The target was a bacterial lipid/polyisoprenoid-binding YceI-like domain-containing protein.

Target sequence: MKKISLVIMLLLFTYAFAKPAPKMGCILAQQGKVIVNWTVYGEEKLGQEGKSSKVEFIPIQKEGTNFHQILVGSSIKADFQGKPLLAKFLHIQSKKRIARGPRHGIIIFNMTLNAVSNDVPMVYFYEKGKMRMKGHINLKDFKLSDKDSYTELSFGLDIHSIVCAVK

Starting nanobody, numbered sequentially along the chain: QVQLQESGGGLVQAGGSLRLSCAASGYPLILYDMGWYRQAPGKEREFVAAIKTGGFTNYADSVKGRFTISRDNAKNTVYLQMNSLKPEDTAVYYCAAEALFEDGKIYWGQGTQVTVSS

Here is the predicted structure of the unmutated complex.
């Protein structure tokens, strides 16, 4: 009797310390690997591709009820051809929803590369917990080239539900 | 999936102008890099012009200075303004949408005929 009651108390105690379910909807968090890729154009070496070897996502708010709450104040640190890249979230410039489906729009980042900062619009697509973004920079604007050197940047983040209301 | 419908083709005299339209439905244009291709009888489909969602444009050498690609995201439409038309421009013109988020998948319209007479 005492040992069975203690085991029940321990199970209830650990359950009581579990994160409580929200009253409505779901709580989201960024989880897993953050991906930063690029493709460089505008020179004879068109289509030079790369992936950052080390990427950090740095949120202010680790949890939220929508992906915007997780992105507000956040940064992505990565490398671009051995140089630090810092992408600070500024705001969502536009957001829309394909009927009952994926969300999409434009996010503005302040990007610092080669100690130069520029605001860069990135198209985003959010579906089934996957946030994907693509934008374009000119390496000339970051003093990494004397000529126009078009580069596509891609970000991938998983922002998934971690707990949902019981229906 | 995005669906594309071209319009504005027709018969025109050499030296004339036409404006092609490509109306997209189902998905907004900001999710795609857009382009125009053409195919003359007995020839392979060839690139004409492209406009990336960020606004960069690219043209085939044969049309540079004569053709202008543009996009109107509010109308979900891409345009090809074709000036100084030549008989060599006679072809079926296809609108193409390259998906940013579907591993480069390309969606095609059904095409619109452009005929340039001497």
């Amino acid at each position: 009797m005492k040992k069975i009651s203690l085991v029940i108390m321990l199970l209830l105690f650990t359950y009581a310390f579990a994160k409580p379910a929200p009253k409505m909807g779901c709580i989201l968090a960024q989880q897993g690997k953050v991906i930063v890729n690029w493709t460089v154009y505008g020179e004879e070496k068109l289509g030079q591709e790369g992936k950052s070897s080390k990427v950090e996502f740095i949120p202010i708010q680790k949890e939220g009820t929508n992906f915007h709450q997780i992105l507000v104040g956040s940064s992505i640190k990565a490398d671009f051809q051995g140089k630090p890249l810092l992408a600070k979230f500024l705001h969502i410039q536009s957001k829309k929803r394909i009927a009952r489906g994926p969300r999409h729009g434009i996010i503005i980042f302040n990007m610092t590369l080669n100690a130069v900062s520029n605001d860069v619009p990135m198209v985003y697509f959010y579906e089934k917990g996957k946030m994907r973004m693509k934008g374009h920079i000119n390496l000339k604007d970051f003093k990494l080239s004397d000529k126009d050197s078009y580069t596509e940047l891609s970000f991938g983040l998983d922002i998934h539900s971690i707990v949902c209301a019981v229906k | 999936q995005v669906q594309l419908q071209e319009s504005g083709g027709g018969l025109v005299q050499a030296g004339g102008s036409l404006r092609l339209s490509c109306a997209a439905s189902g998905y907004p244009l900001i999710l795609y890099d857009m382009g125009w291709y053409r195919q003359a009888p007995g020839k392979e489909r060839e690139f004409v012009a492209a406009i990336k969602t960020g606004g960069f444009t690219n043209y085939a050498d044969s049309v540079k200075g004569r053709f202008t690609i543009s996009r109107d995201n509010a109308k979900n439409t891409v345009y090809l303004q074709m000036n100084s038309l030549k008989p060599e421009d006679t072809a079926v013109y296809y609108c193409a949408a390259e998906a940013l988020f579907e591993d480069g998948k390309i969606y095609w319209g059904q095409g619109t005929q452009v005929t340039v007479s001497s």

All structures and binding effects here were computed predictions, not measurements.

## Mutant 1: position 28

The first substitution was proline 28 to arginine, in the binder's CDR1 loop. The proline had rested against target Ile98 and His104. The mutant was predicted to be a far weaker binder than the starting sequence, which remained the working design.

No reliable binding pose emerged. Proline's compact ring may have both shaped the loop and fitted a space unsuited to a long, charged side chain.

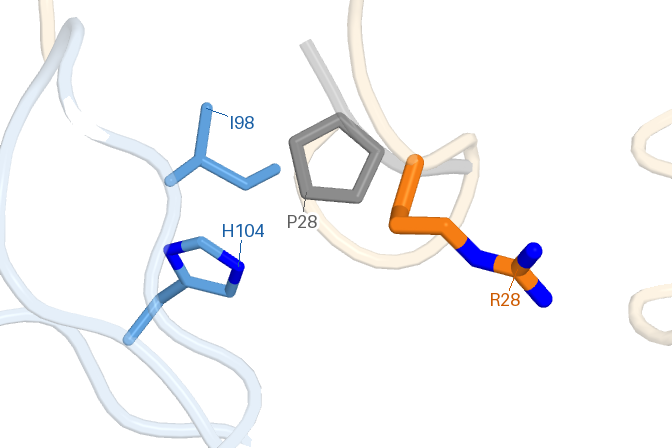
Proline 28 to arginine beside target Ile98 and His104, with the old side chain gray, the new one orange and target residues blue. In every panel, a dashed line is a polar contact in that particular model; only those that persist from model to model count as bonds in the text.

## Mutant 2: positions 26, 54 and 56

Glycine 26 to threonine in CDR1 accompanied glycine 54 to leucine and phenylalanine 56 to tyrosine in CDR2. Only Phe56 had made steady contact, with target Tyr150. The modelled complex was more stable, and this became the working design.

Leu54 met target Pro121 and Val123, Tyr56 added target His136, and Thr26 found no steady partner. Binder Ile30 moved to target Ile106 and Val123. Extra packing may have helped, but no single substitution could be credited.

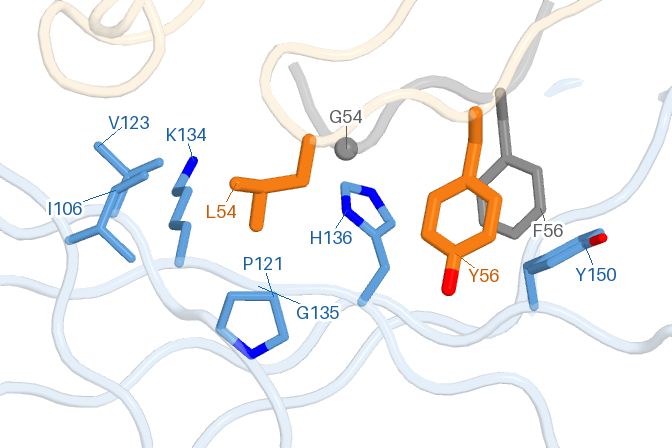
Glycine 54 to leucine and phenylalanine 56 to tyrosine, with target Pro121, Val123, His136 and Tyr150.

## Mutant 3: positions 53, 56 and 98

This mutant combined threonine 53 to isoleucine, tyrosine 56 to phenylalanine and, in CDR3, glutamate 98 to arginine. Thr53 had grazed target Val123, Tyr56 had touched target His136 and Tyr150, and Glu98 had lacked steady contact. The prediction classed the set as strongly affinity-reducing, and it was dropped.

The pose shifted. Ile53 reached target Phe125 and two salt bridges formed, but binder Pro28 and Ile30 lost contacts. Disturbed CDR1 packing may have outweighed the gains.

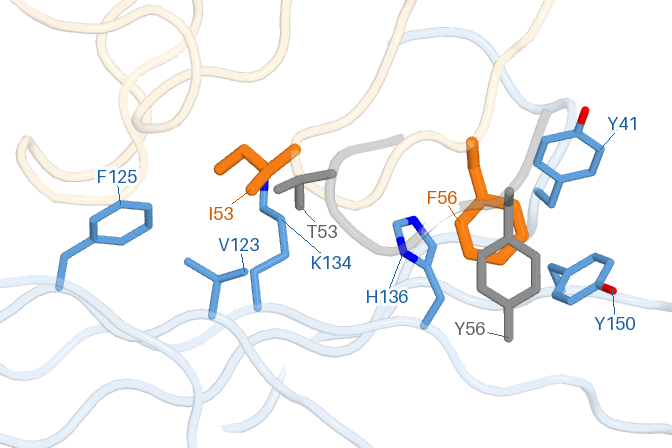
Tyrosine 56 to phenylalanine and threonine 53 to isoleucine, with target Tyr41, Phe125, His136 and Tyr150.

## Mutant 4: position 100

In CDR3, the substitution was leucine 100 to tryptophan. The leucine had touched target Val123, its backbone hydrogen-bonding to target Lys134. This binder was predicted to be stronger than the working design and replaced it.

Trp100 lacked that hydrogen bond but spread across target Val123, Tyr124, Arg132, Met133 and Lys134, while binder Asp33 gained a salt bridge to that lysine. The broad indole probably covered these strands better, since even arginine and lysine offer nonpolar stems for packing.

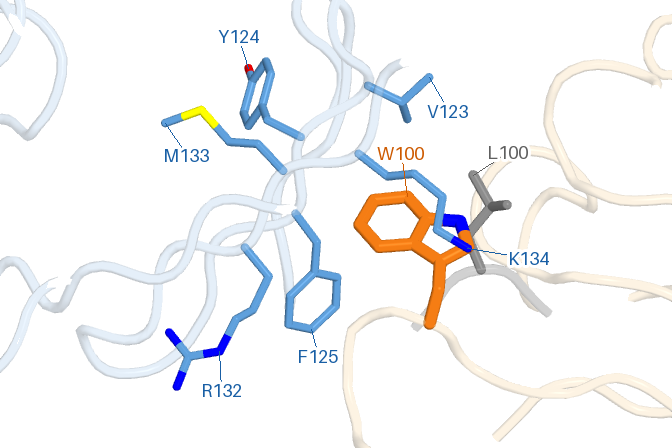
Leucine 100 to tryptophan, with target Val123, Tyr124, Arg132, Met133 and Lys134.

## Mutant 5: position 54

Changing leucine 54 to glycine removed a side chain that by then lay against target Gly135, His136 and Tyr150. The complex was computed to be more stable, so this mutant became the working design.

The Gly54 backbone hydrogen-bonded to target Tyr150, and binder Lys52 gained packing against target Tyr41. Glycine probably let CDR2 settle closer. A substitution from a favorable group had thus proved worth undoing, at least once Trp100 was present.

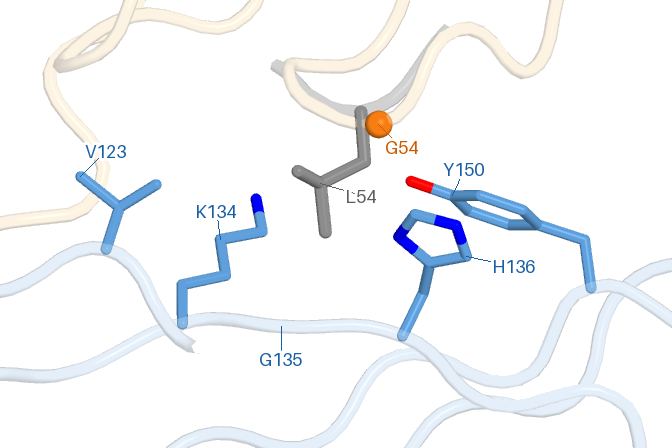
Leucine 54 to glycine, with target Gly135, His136 and Tyr150.

## Mutant 6: position 27

Changing tyrosine 27 to phenylalanine removed the hydroxyl from a CDR1 ring that leaned on target Ile98. The substitution was predicted to be strongly affinity-reducing and was discarded.

Phe27 only brushed target Ile98, and binder Ile30 and Lys52 each lost a contact. The hydroxyl may have helped seat the ring, although the contacts did not explain so large a penalty.

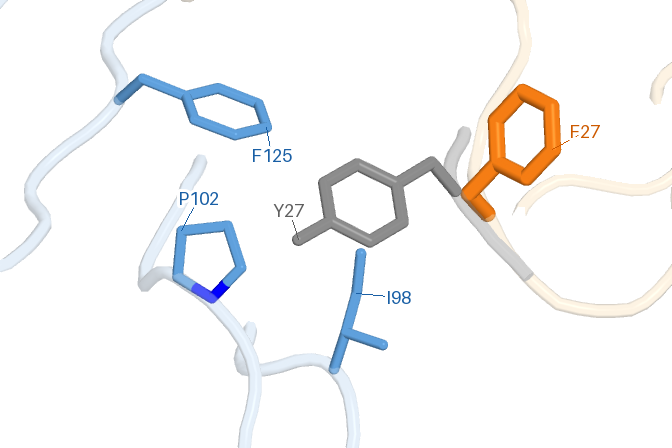
Tyrosine 27 to phenylalanine, with target Ile98, Pro102 and Phe125.

## Mutant 7: positions 27, 53 and 56

Tyrosine 27 to leucine came with threonine 53 to asparagine and tyrosine 56 to asparagine. On the target, Tyr27 had touched Ile98, Thr53 had skimmed Val123, and Tyr56 had met Tyr41 and Tyr150. Predicted binding was far weaker, and the working design stood.

The binder could not be placed with confidence. Losing aromatic rings from two loops was a plausible cause, though the effects were inseparable.

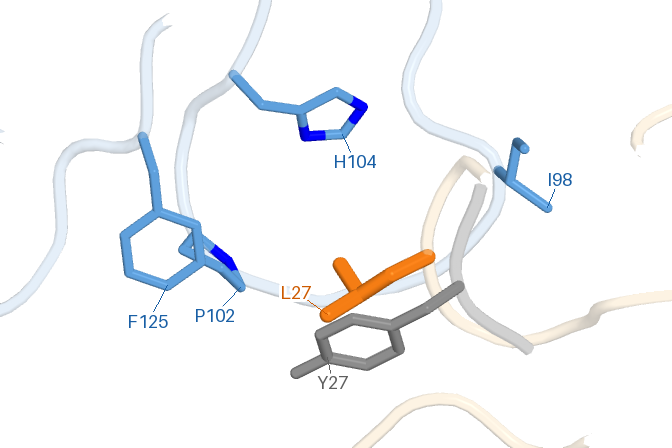
Tyrosine 27 to leucine, with target Ile98, Pro102, His104 and Phe125.

## Mutant 8: positions 27, 28 and 31

CDR1 received tyrosine 27 to leucine, proline 28 to leucine and leucine 31 to phenylalanine. Together, the old residues had covered target Ile98, His104 and Phe125. The modelled complex was much less stable, and the set was rejected.

In a shifted pose, Phe31 added target Gly105, Ile106 and Val123. However, Leu27 made only glancing contact, binder Lys52 lost target Tyr41, and binder Glu102 approached the like-charged target Glu127. Local gains apparently came at the expense of the wider fit.

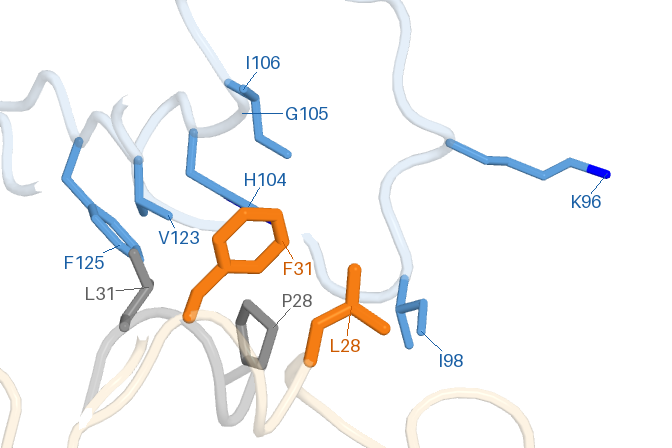
Leucine 31 to phenylalanine and proline 28 to leucine, with target Ile98, His104, Ile106, Val123 and Phe125.

## Mutant 9: position 56

The substitution of tyrosine 56 to phenylalanine was next made alone, where the ring lay against target Tyr41 and Tyr150. It was predicted to be affinity-neutral, and Tyr56 stayed.

Phe56 kept both partners, suggesting that the ring mattered more than its hydroxyl. The same chemical change had fared very differently at position 27.

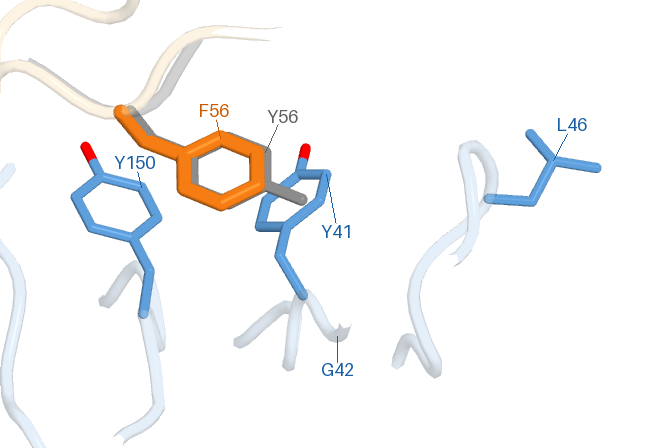
Tyrosine 56 to phenylalanine, with target Tyr41, Gly42, Leu46 and Tyr150.

## Mutant 10: position 30

Changing isoleucine 30 to leucine moved a branch in a CDR1 side chain touching target Val123. Predicted binding was comparable to that of the working design, which was retained.

Leu30 held the same contact, and binder Phe101 picked up target Arg132. Either aliphatic shape seemed adequate.

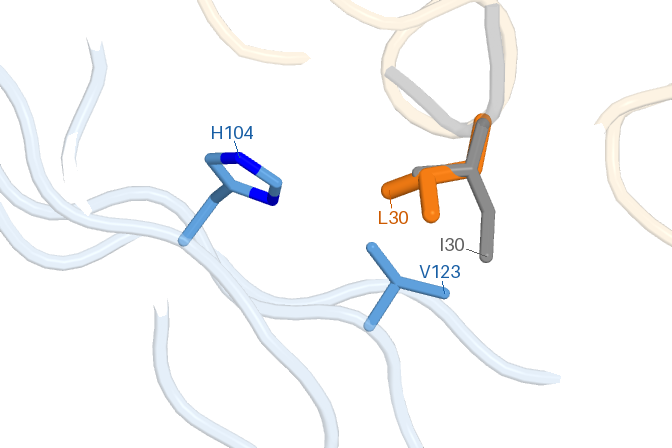
Isoleucine 30 to leucine, with target His104 and Val123.

## Mutant 11: positions 27, 52 and 100

This mutant carried tyrosine 27 to isoleucine, lysine 52 to arginine and tryptophan 100 to phenylalanine. Tyr27 had touched target Ile98, and Trp100 the strands around target Met133. Lys52, in CDR2, had packed against target Tyr41, Tyr150 and Glu152, hydrogen-bonding to the first and forming a salt bridge with the last. The complex was predicted to be far less stable, and nothing was kept.

No dependable pose was found. Arginine preserved the charge but perhaps not the geometry, and the other substitutions may have reduced packing.

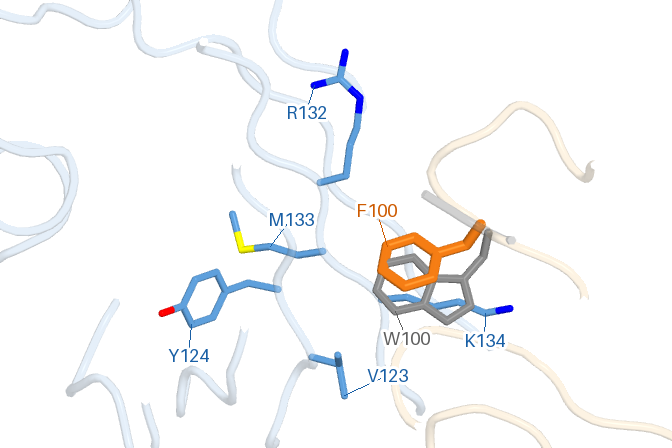
Tryptophan 100 to phenylalanine, with target Val123, Arg132, Met133 and Lys134.

## Mutant 12: positions 30, 56 and 101

Isoleucine 30 to lysine joined tyrosine 56 to threonine and, in CDR3, phenylalanine 101 to alanine. Their target partners had been Val123, the Tyr41 and Tyr150 pair, and Phe125, respectively. The combination was computed to be strongly affinity-reducing and was set aside.

Its placement was uncertain. Removing two rings while putting a charge beside valine probably undermined hydrophobic packing across all three loops.

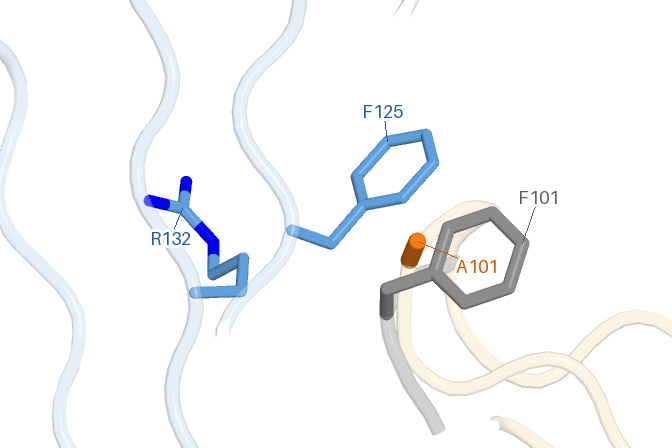
Phenylalanine 101 to alanine, overlaid on the working design's pose, with target Phe125 and Arg132.

## Mutant 13: position 56

Changing tyrosine 56 to methionine put a flexible chain where a ring had met target Tyr41 and Tyr150. This binder was expected to be far weaker than the working design and was not adopted.

Met56 reached both tyrosines, but target Tyr150 lost its packing with binder Lys52 and its hydrogen bond with binder Gly54. Since phenylalanine had been tolerated, a rigid aromatic ring probably helped organize CDR2.

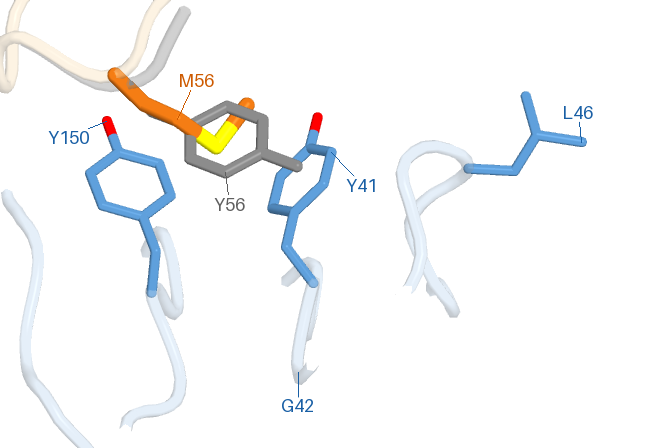
Tyrosine 56 to methionine, with target Tyr41 and Tyr150.

## Mutant 14: position 101

Changing phenylalanine 101 to tyrosine added a hydroxyl to the ring touching target Phe125. The modelled complex was about as stable as before, so Phe101 remained.

Tyr101 kept that partner and added target Arg132. Binder Tyr27 and Trp100 also gained contacts, while binder Leu31 lost target His104. These changes may have offset one another.

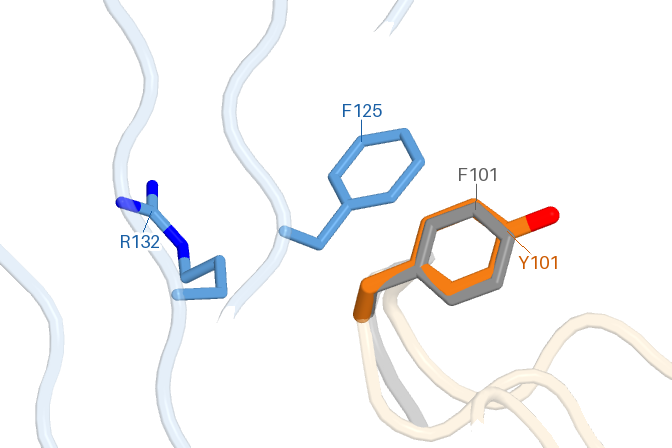
Phenylalanine 101 to tyrosine, with target Phe125 and Arg132.

## Mutant 15: positions 52, 53 and 56

CDR2 received lysine 52 to proline, threonine 53 to isoleucine and tyrosine 56 to phenylalanine. The old residues had engaged target Tyr41, Tyr150, Glu152 and, faintly, Val123. The set was predicted to be strongly affinity-reducing and was dropped.

No trustworthy pose resulted. Phe56 alone had been neutral, which pointed toward the other substitutions. Proline could not form lysine's salt bridge and may also have distorted the backbone.

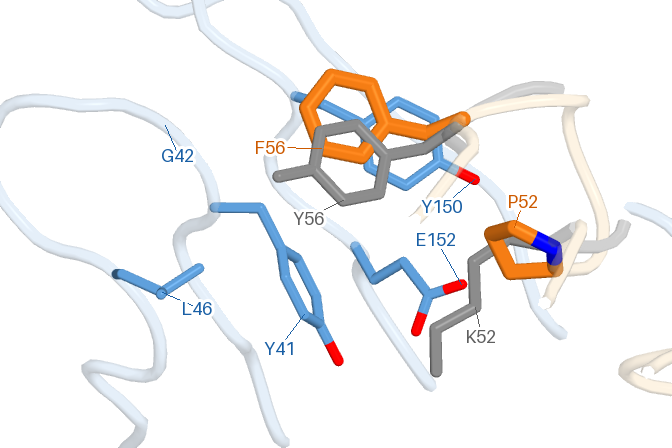
Tyrosine 56 to phenylalanine and lysine 52 to proline, overlaid on the working design's pose, with target Tyr41, Tyr150 and Glu152.

## Mutant 16: position 52

Changing lysine 52 to leucine removed the amine that had bonded to target Tyr41 and Glu152. The mutant was predicted to bind far more weakly, and lysine was retained.

Leu52 still touched both residues but made neither polar bond. The pose moved, and binder Tyr27 left target Ile98. Nonpolar bulk apparently could not replace the charged tip.

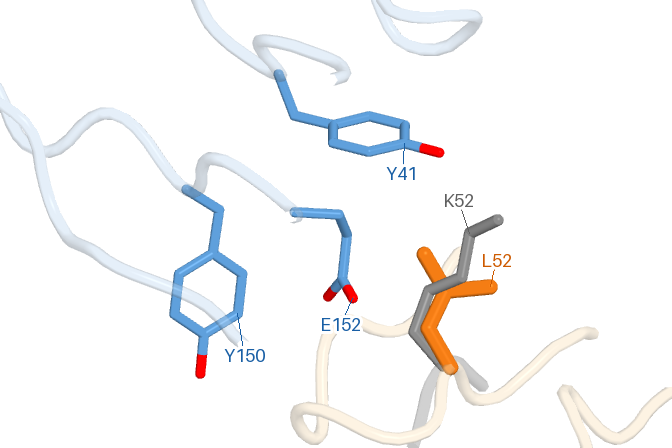
Lysine 52 to leucine, with target Tyr41, Tyr150 and Glu152.

## Mutant 17: position 52

Changing lysine 52 to alanine shortened the side chain lying among target Tyr41, Tyr150 and Glu152. The computed complex was much less stable, leaving the working design unchanged.

No clear binding orientation emerged. A methyl group presumably supplied neither lysine's polar bonds nor its reach.

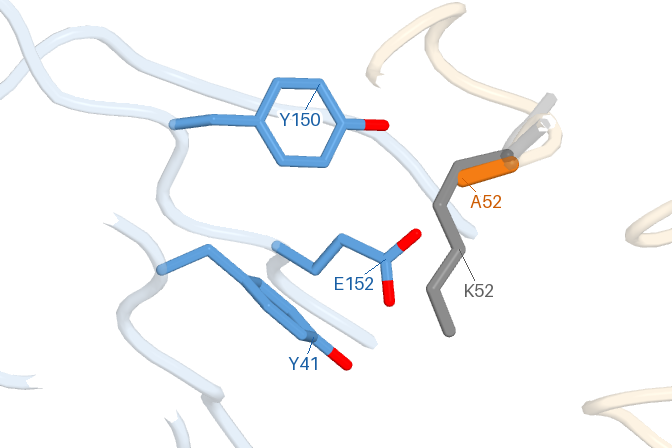
Lysine 52 to alanine, overlaid on the working design's pose, with target Tyr41, Tyr150 and Glu152.

## Mutant 18: positions 27, 52 and 53

Tyrosine 27 to tryptophan accompanied lysine 52 to tyrosine and threonine 53 to tryptophan. Tyr27 had touched target Ile98, Lys52 had engaged target Tyr41, Tyr150 and Glu152, and Thr53 had grazed target Val123. The prediction classed this mutant as strongly affinity-reducing, and it was rejected.

Its pose remained unresolved. Crowding by larger rings and loss of the salt bridge were both plausible causes.

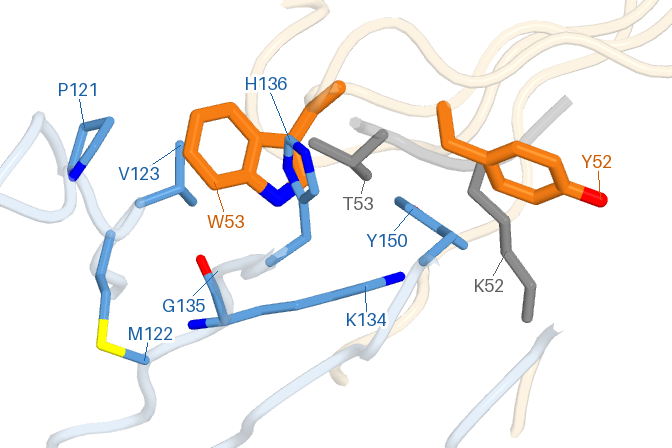
Threonine 53 to tryptophan and lysine 52 to tyrosine, with target Val123, Lys134, His136 and Tyr150.

## What the predictions favored

The best design was mutant 5: QVQLQESGGGLVQAGGSLRLSCAASTYPLILYDMGWYRQAPGKEREFVAAIKTGGYTNYADSVKGRFTISRDNAKNTVYLQMNSLKPEDTAVYYCAAEAWFEDGKIYWGQGTQVTVSS

It carried glycine 26 to threonine, phenylalanine 56 to tyrosine and leucine 100 to tryptophan. Its interface was modelled with confidence, and its predicted binding was far better than that of the starting nanobody.

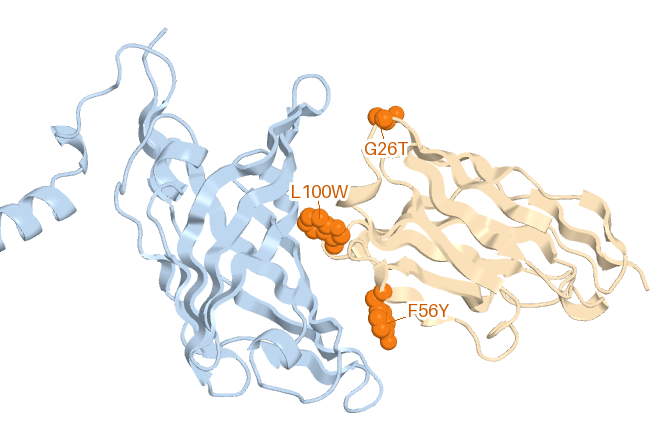
The whole final complex, with the target pale blue, the binder pale orange and side chains differing from the start as orange spheres.

In the binder's CDR3, the predictions favored a broad tryptophan at 100 over target Val123 and Arg132 to Lys134, with phenylalanine or tyrosine at 101 against target Phe125. In CDR2, they favored lysine at 52 for target Tyr41 and Glu152, glycine at 54 for a backbone bond to target Tyr150, and tyrosine or phenylalanine at 56. In CDR1, they favored Tyr27 and Pro28 against target Ile98 and accepted isoleucine or leucine at 30. Binder Thr26 and Leu31 were never varied alone, so their contributions remained uncertain.

The predictions argued against replacing binder Tyr27, Pro28 or Lys52, removing the ring at 56, or adding bulk that gained local contacts while displacing the other loops.